# Reading an antibody interface with Legionella 4-hydroxybenzoate synthetase

Target, 4-hydroxybenzoate synthetase from Legionella (possibly a single domain): MSIDIAHLLQAHHNPPDNLLPWLTHQASLTDKLQALSGDAELVVLKQYWTAPNWWDKHTLGISEKPILHREILMSSHQIPCWYARTIVPEHTYQASHRFFNRLTQESLGVIIFNEPRIKRVQLVNYQITSQCIEYHWLNPFLVLKKEEQFWARLSIFNTDVMFNFYLIEILLPGLMRVSA

Starting antibody Fv: VH: EVKLHQSGAELVNPGASVKISCKAPGYEFDLFYIEWVKQRPGHGLEWIGEIFPGIGYINYNEKFKDKATFTADTSSNTAYMQLSSLTSDDSAVYYCAKEDFDYWGQGTTVTVSS VL: DIELTQSPSSMYASLGERVTITCKASQDIYNYLNWFQQKPGKSPKTLIYHAKTLVDGVPSRFSGSGSGQDYSLIISSLEFEDMGIYYCLQSKSNPVTFGGGTKLELK

Backbone model:
């Protein structure tokens, strides 16, 4: 499965200097937060099987159903640092279901970097404005202002059977407060 | 704690079929595999297979694919295993378990009479 | 199929003694190994999953160690209620397979 994310890359300017180390970090973002702030706390917001929505289809190129959506909020000292969504097509899940079962108990960022059979094959970052669908995913956690902008990381992972799954992490303002 | 409740003991004739039930908590029933295991004295434990009730995805151990049939009813949070063409070799205790074997059912004893 | 070899097949131990049971896999199983206990006439009770993670409610005297092909269950100080048969299982690859068991008896 391949994705065309060229429209995401063409839609943004250079990231702020203070966010760049987070947006480009190749290892566990959770471990980086723990090291800098002393506290990383994950809350699983929702985990459910669904048909791919418009964003899944057009951003990720997913046409199969069902897919697993897992939404989390990562906090430090009770301050939200990022919202994340893991998106797993059914065929990817079933081929490695015992790995994905760990998501009910552990951070994906922790377990994936200790799993030698899974590789990140792409990492991109891009700007989110109020014109983006993913901007509105933040409504439950933030009072959103129309002019407010965020930055996201989109990761594509392969399993050892060469199936893909996806992680999007939307960095929240609290990240700079706890990491300064 | 997850509790898996299995149907009661069965005494059956050779050549018959039996259907064992495994009732699981409705919370997360469609997010986990239900595993099935056979235990006989002198033969240890054998994995029969697994079912993902949410979408009905099934993996059988090749040794049991002609013996066992899995179904599930998500409205009652119950998984089923049917064993067919019973012989004395099918006399065993059968367990269901939650993926990844965190919790086990109490077991169902099947006795195939002579 | 991945074979699991448990050692010893049986053992006697005294109260308060440290007990170690081993499980060797025929190939790397990437910590997809569980330990469970079974008492006569009872259903299995899982102690450890993912090689090292203690199931909620299991006493802290139980621990797991190892990686790759070589895994161990450790009881730091044996108690009377720890008598029974201990098994490992691997869930890295289907079919799921089980060790032969280790019977633990009080000396």

The site was largely helical, comprising E90, Y93, Q94, H97, R98, F99, N101, R102 and I111. Strands contributed Q47 and W49, and loops supplied P66, Q105, E115, P116 and R117. Antibody residues always carry VH or VL here, and all others belong to the target. Numbering runs sequentially along each chain, without an antibody numbering scheme.

Every structure and binding outcome below was computed, and none was measured. Each variant was built from the incumbent, the best design up to that point, and compared with it.

## 1. VH I55L

The prediction was that VH I55L strengthened binding. In CDR-H2, isoleucine had rested against target E90, whereas leucine lay against W49 and P66. Moving the branch point farther from the backbone probably let this hydrophobic side chain reach a more suitable, nonpolar surface. The variant became the incumbent.

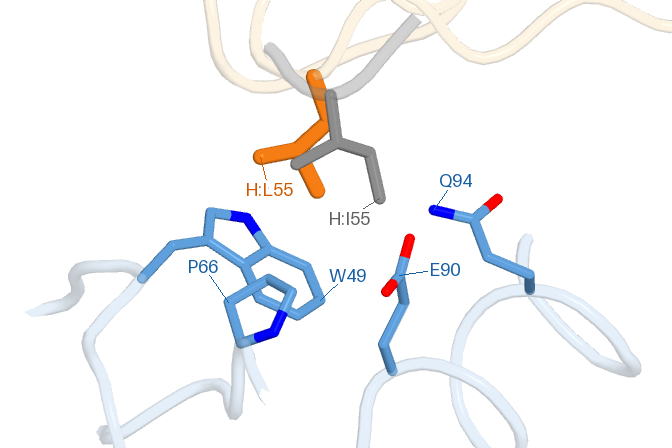
VH I55L near target W49, P66, E90 and Q94, with the old side chain gray, the new one orange and target residues blue. Only one of the repeated predictions is pictured each time, with dashes for its possible hydrogen bonds; the discussion ignores those that don't recur across predictions.

## 2. VH E99S

The computed binding call for VH E99S was essentially no change. This CDR-H3 glutamate had hydrogen-bonded to H97 and lain against H97 and N101. Serine gave up H97 but made a backbone hydrogen bond to N101, while VH L31 gained one to Y93. These may have offset the loss. The incumbent stayed.

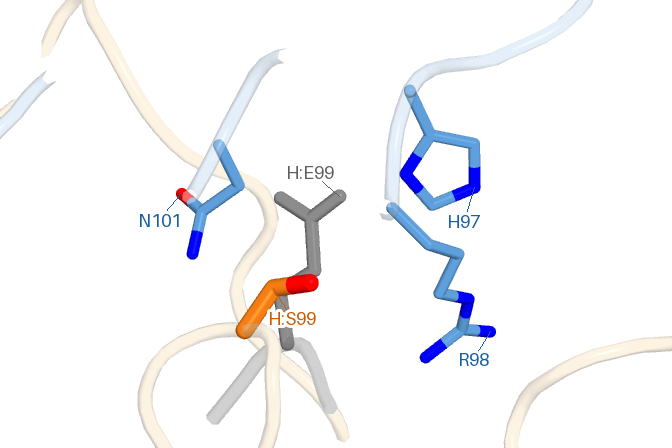
VH E99S with target H97, R98 and N101.

## 3. VH E35W and VL S91D

With VH E35W and VL S91D together, predicted binding went down. The CDR-H1 glutamate had formed a salt bridge with R98, which tryptophan only grazed. In CDR-L3, aspartate preserved the serine's packing and backbone hydrogen bond to R98.

VH E99 picked up a salt bridge to R98, and VL Y32 gained packing with E115. Losing the VH E35 charge pair was a plausible cost, but neither substitution was tested alone. Both were discarded.

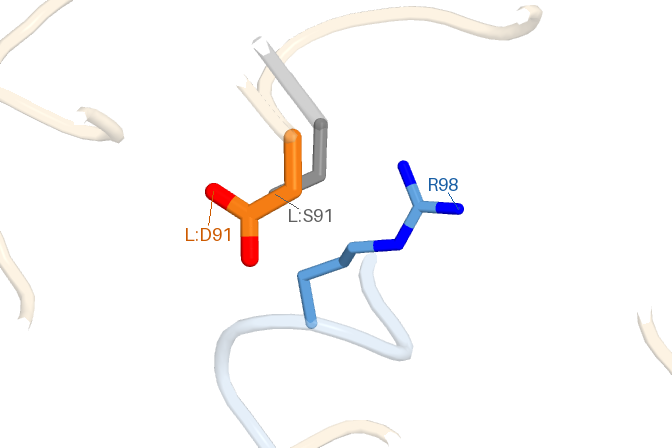
VL S91D with target R98.

## 4. VL S91K

VL S91K was expected to weaken binding. Lysine still touched R98 but lost the backbone hydrogen bond that serine had made. A side chain can affect a backbone interaction by shifting its loop, and a long, positive one probably fitted poorly beside this arginine. Serine was retained.

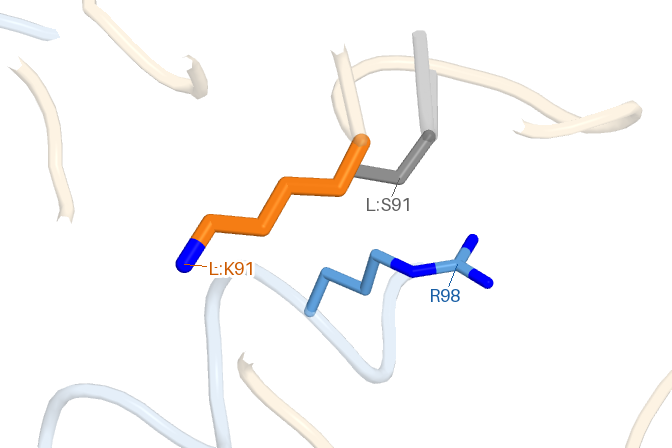
VL S91K with target R98.

## 5. VL Y32G

For VL Y32G, the predicted result was a large loss. The CDR-L1 tyrosine had lain against R98 and F99 and hydrogen-bonded to E115. With glycine, the complex could not be modelled reliably, so no new contacts could be read. Removing the ring presumably took away an important packing surface and may have loosened the loop. The variant was dropped.

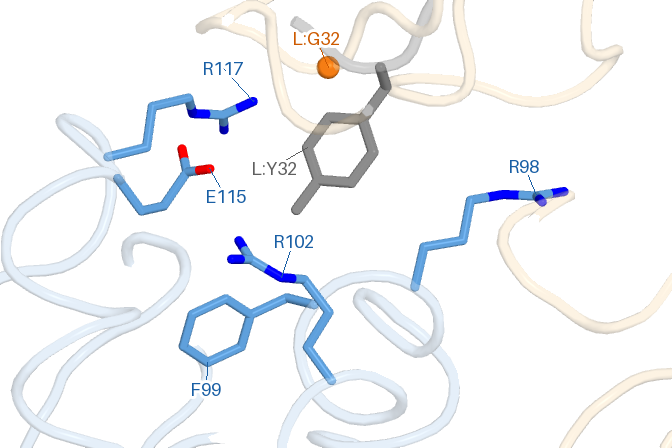
VL Y32G with target R98, F99, R102, E115 and R117.

## 6. VH Y57R

On substituting VH Y57R, modelled binding went up. The CDR-H2 tyrosine had contacted Q94. Arginine kept that contact and added a salt bridge with E90. Its long side chain apparently did both jobs, supplying packing surface and delivering a positive charge to an acidic edge of the site. This became the incumbent, carrying VH L55 and VH R57.

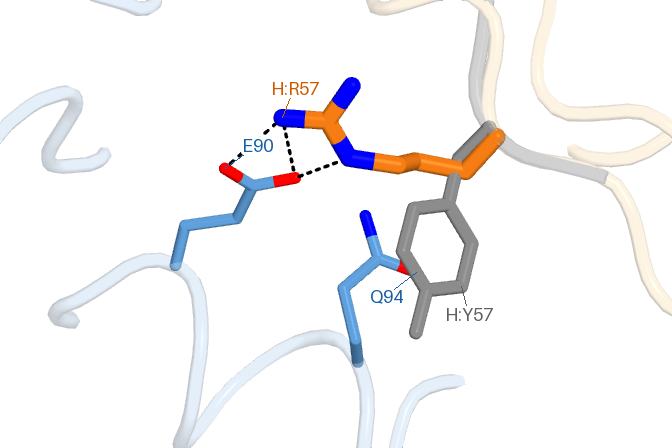
VH Y57R with target E90 and Q94.

## 7. VH E99H

The expectation for VH E99H was weaker binding. In the incumbent, glutamate hydrogen-bonded to H97, touched H97 and N101, and bonded to N101 through the backbone. Histidine merely brushed N101, although VH L31 gained contacts with Q47 and Y93.

Serine had also given up H97 without a penalty, so that loss alone was a poor explanation. The bulkier ring may have disturbed the backbone's approach to N101. Glutamate remained.

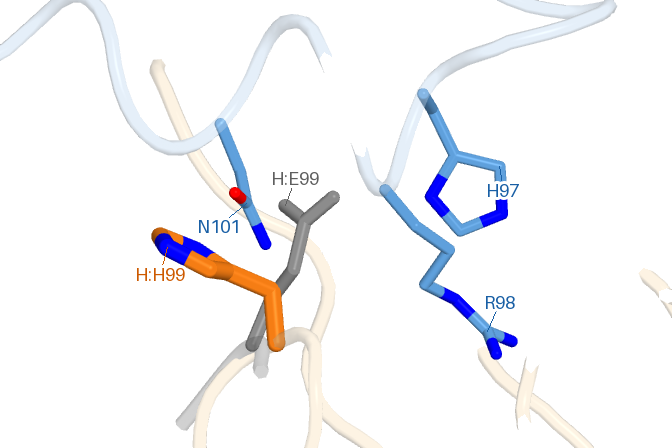
VH E99H with target H97, R98 and N101.

## 8. VH L55V and VH D100R

The computed call for VH L55V with VH D100R was a large loss. Leucine had covered W49, P66 and E90, while the CDR-H3 aspartate had lain against R98 and formed a salt bridge with it. The variant yielded no dependable binding geometry.

Valine shortened the hydrophobic reach, and arginine put a positive charge where a negative one had met R98. The charge reversal seemed the likelier culprit, but the pair could not be separated. Neither was kept.

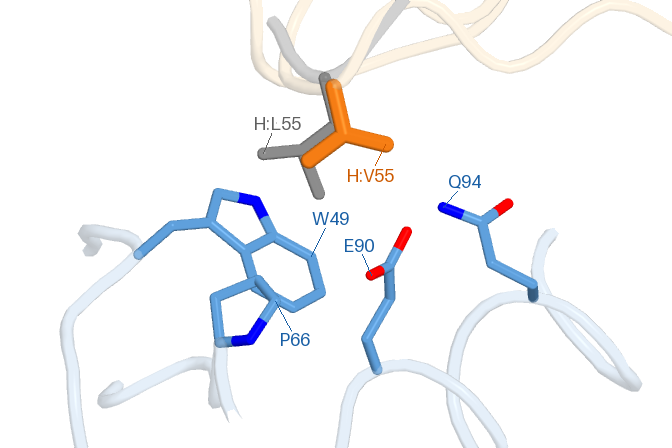
VH L55V with target W49, P66, E90 and Q94, the variant laid onto the earlier design's pose.

## 9. VH L31N and VH E99G

When VH L31N was combined with VH E99G, predicted binding fell. The CDR-H1 leucine had only skimmed Q47, W49 and Y93, whereas asparagine hydrogen-bonded to W49 and the Q47 backbone. Glycine, however, lost the glutamate's bonds to H97 and N101, leaving faint contact with R98 and N101.

Neighboring VH D100 also lost its packing and salt bridge with R98. A more flexible CDR-H3 might have outweighed the new hydrogen bonds, though neither substitution was isolated. The incumbent stood.

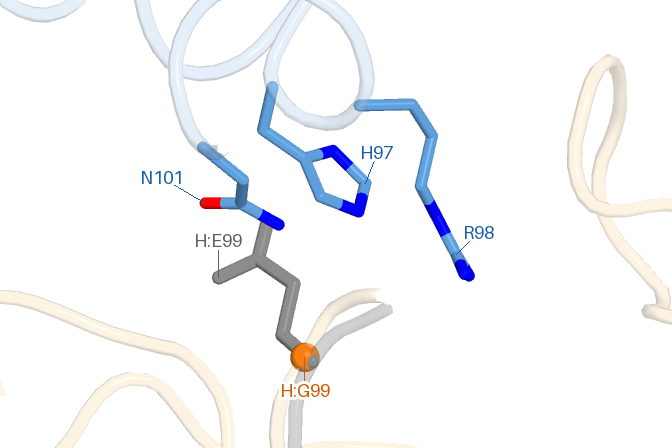
VH E99G with target H97, R98 and N101.

## 10. VL Y32G and VL N94S

VL Y32G with VL N94S was predicted to weaken binding greatly. Tyrosine had contacted R98 and hydrogen-bonded to E115, and the CDR-L3 asparagine had hydrogen-bonded to R98. No trustworthy arrangement of the complex emerged. Because VL Y32G alone had already done comparable damage, this revealed little about VL N94S. Both were set aside.

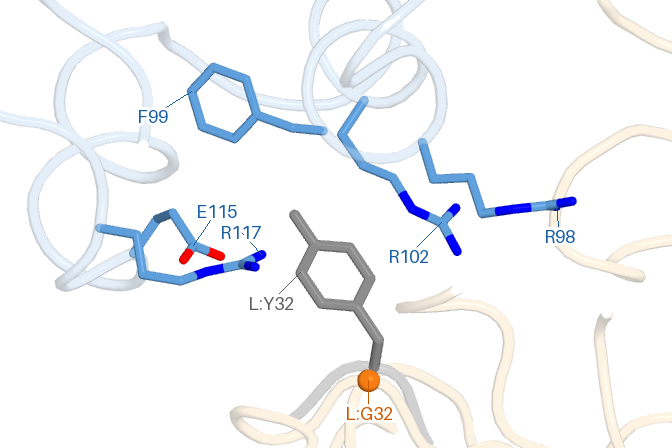
VL Y32G with target R98, F99, R102, E115 and R117.

## 11. VL Y32W and VL K92D

The modelled binding call for VL Y32W with VL K92D was a gain. Tryptophan preserved the tyrosine's R98 contact and E115 hydrogen bond while spreading across F99, R102 and I111. In CDR-L3, lysine had placed a positive charge near R117, and aspartate replaced that likely repulsion with a salt bridge.

Target R102 also changed partners, leaving VL H50 and forming salt bridges with VH D100 and VH D102. VH L31 gained contact with Q47. Broader packing and better charge matching could both have helped, and both substitutions entered the new incumbent.

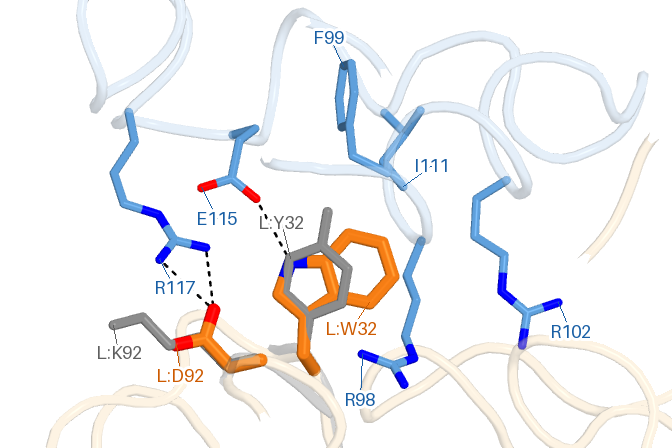
VL Y32W and VL K92D with target R98, F99, R102, I111, E115 and R117.

## 12. VH E99S and VL W32Y

With VH E99S and VL W32Y, predicted binding stayed about level. Serine again gave up H97 and kept the backbone bond to N101. Tyrosine held R98, F99 and E115 but did not reach R102 or I111. Target R102 returned to VL H50, leaving VH D100, VH D102 and VL Y49.

Tryptophan therefore appeared dispensable in this background. That hinted that VL D92, still present, mattered in the preceding gain, although the accompanying serine prevented a clean test. The incumbent was unchanged.

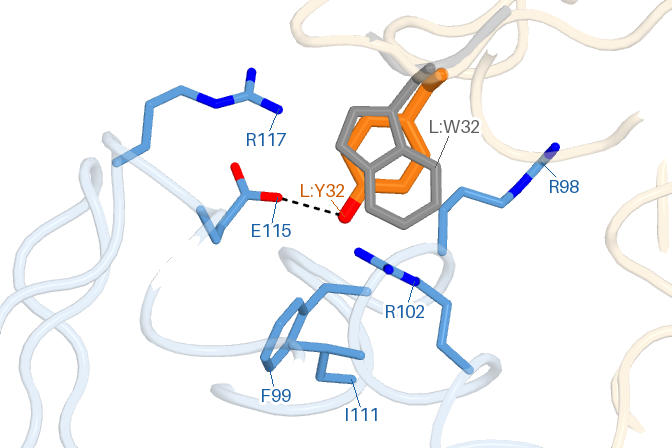
VL W32Y with target R98, F99, R102, I111, E115 and R117.

## 13. VH D102Y

The prediction was that VH D102Y weakened binding severely. This CDR-H3 aspartate had formed a salt bridge with R102, whereas tyrosine leaned against Q105. VH E99 lost its H97 contacts and N101 packing and bonded to Q105 instead. New contacts from VH L31 to Y93 and VH F32 to T104 also appeared.

The previous variant had lost the same salt bridge without a net penalty, so a wider disturbance of CDR-H3 by the bulky ring was the more plausible cause. Aspartate stayed.

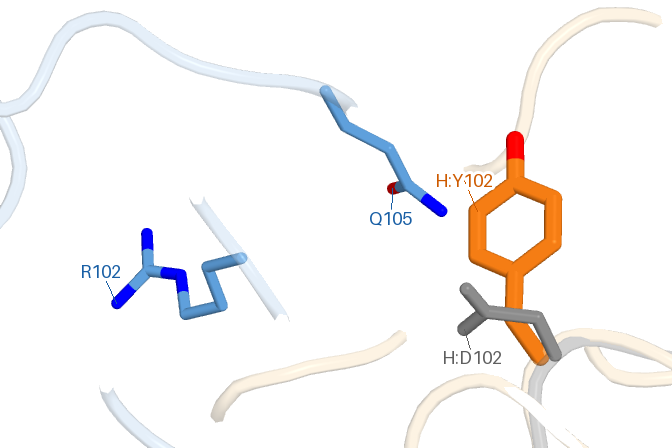
VH D102Y with target R102 and Q105.

## 14. VH E99S and VL S91Y

The computed call for VH E99S with VL S91Y was a loss. At VH 99, serine gave up H97, still touched N101, and moved its backbone hydrogen bond from N101 to R98. At VL 91, tyrosine kept the original packing and backbone bond to R98. However, VH D100 lost its R98 packing, and both it and VH D102 lost their bridges to R102.

Since VH E99S had been tolerated earlier, crowding by the tyrosine was the more likely cause. The variant was not carried forward.

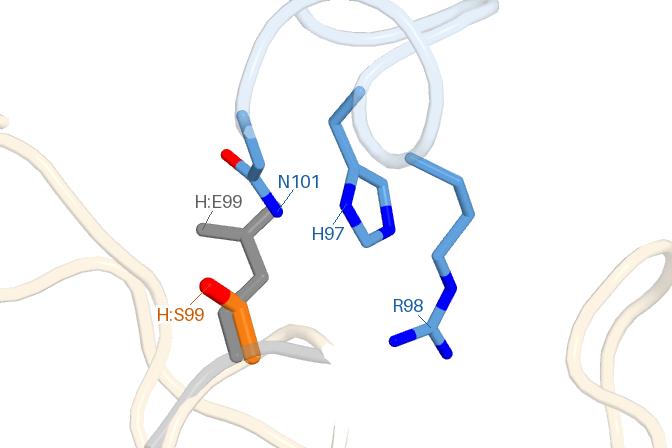
VH E99S with target H97, R98 and N101.

## 15. VL T53A

After VL T53A, modelled binding stayed roughly where it was. Neither threonine nor alanine at this CDR-L2 position made a persistent target contact, so trimming the side chain probably removed little of value. The incumbent kept threonine.

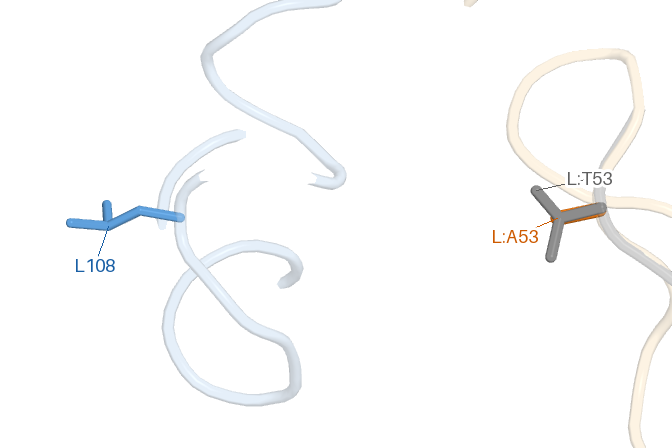
VL T53A with target L108.

## 16. VH E50Y and VH D102Y

VH E50Y with VH D102Y was expected to weaken binding sharply. The CDR-H2 glutamate had hydrogen-bonded to H97 and formed a salt bridge with R98, but tyrosine simply rested against H97. At VH 102, tyrosine lost the R102 bridge and found no lasting partner.

VH E99 again lost its H97 contacts and N101 packing, while VH Y33 gained contact with Y93 and VL H50 regained R102. VH D102Y alone had already caused a large predicted loss, so the cost of VH E50Y remained unknown. Neither was adopted.

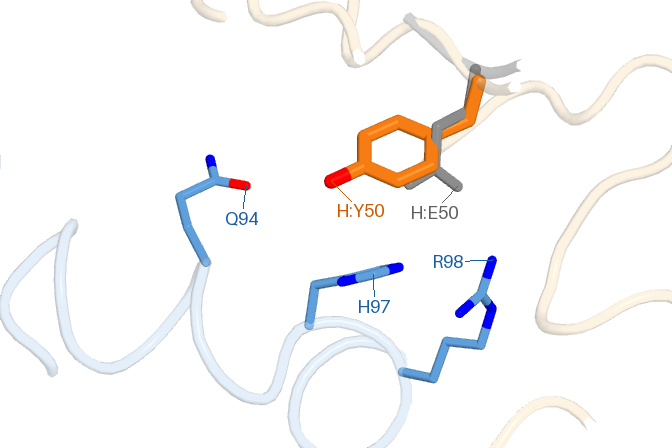
VH E50Y with target Q94, H97 and R98.

## The resulting design

The best design was variant 11, which carried VH I55L, VH Y57R, VL Y32W and VL K92D. It was predicted to bind far better than the starting antibody, and its interface was modelled with confidence.

Final sequence: VH: EVKLHQSGAELVNPGASVKISCKAPGYEFDLFYIEWVKQRPGHGLEWIGEIFPGLGRINYNEKFKDKATFTADTSSNTAYMQLSSLTSDDSAVYYCAKEDFDYWGQGTTVTVSS VL: DIELTQSPSSMYASLGERVTITCKASQDIYNWLNWFQQKPGKSPKTLIYHAKTLVDGVPSRFSGSGSGQDYSLIISSLEFEDMGIYYCLQSDSNPVTFGGGTKLELK

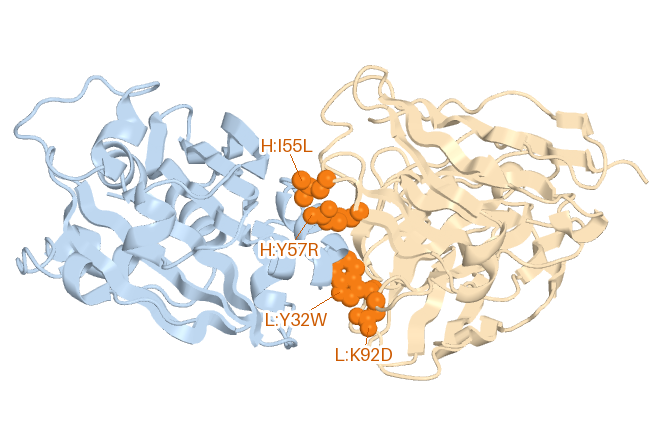
The whole final complex, with the target pale blue, the antibody pale orange and side chains that differ from the start as orange spheres.

## What the target wants from a binder

The predictions favored acidic partners for the target's arginines. R98 was the hub, forming salt bridges with VH E35, VH E50 and VH D100 and hydrogen bonds with VL N94 and the VL S91 backbone, though the acids' individual contributions were never isolated. R102 paired with VH D100 and VH D102, and R117 with VL D92. At target E90 the preference reversed, favoring arginine at VH 57.

Shape mattered alongside charge. The models favored leucine at VH 55 against W49 and P66, an aromatic ring able to hydrogen-bond to E115 at VL 32, and a small serine at VL 91. VH 99 accepted glutamate or serine, and VL 53 tolerated alanine.

The predictions argued against glycine at VL 32, histidine at VH 99, tyrosine at VH 102, and positive or bulky side chains crowded around R98.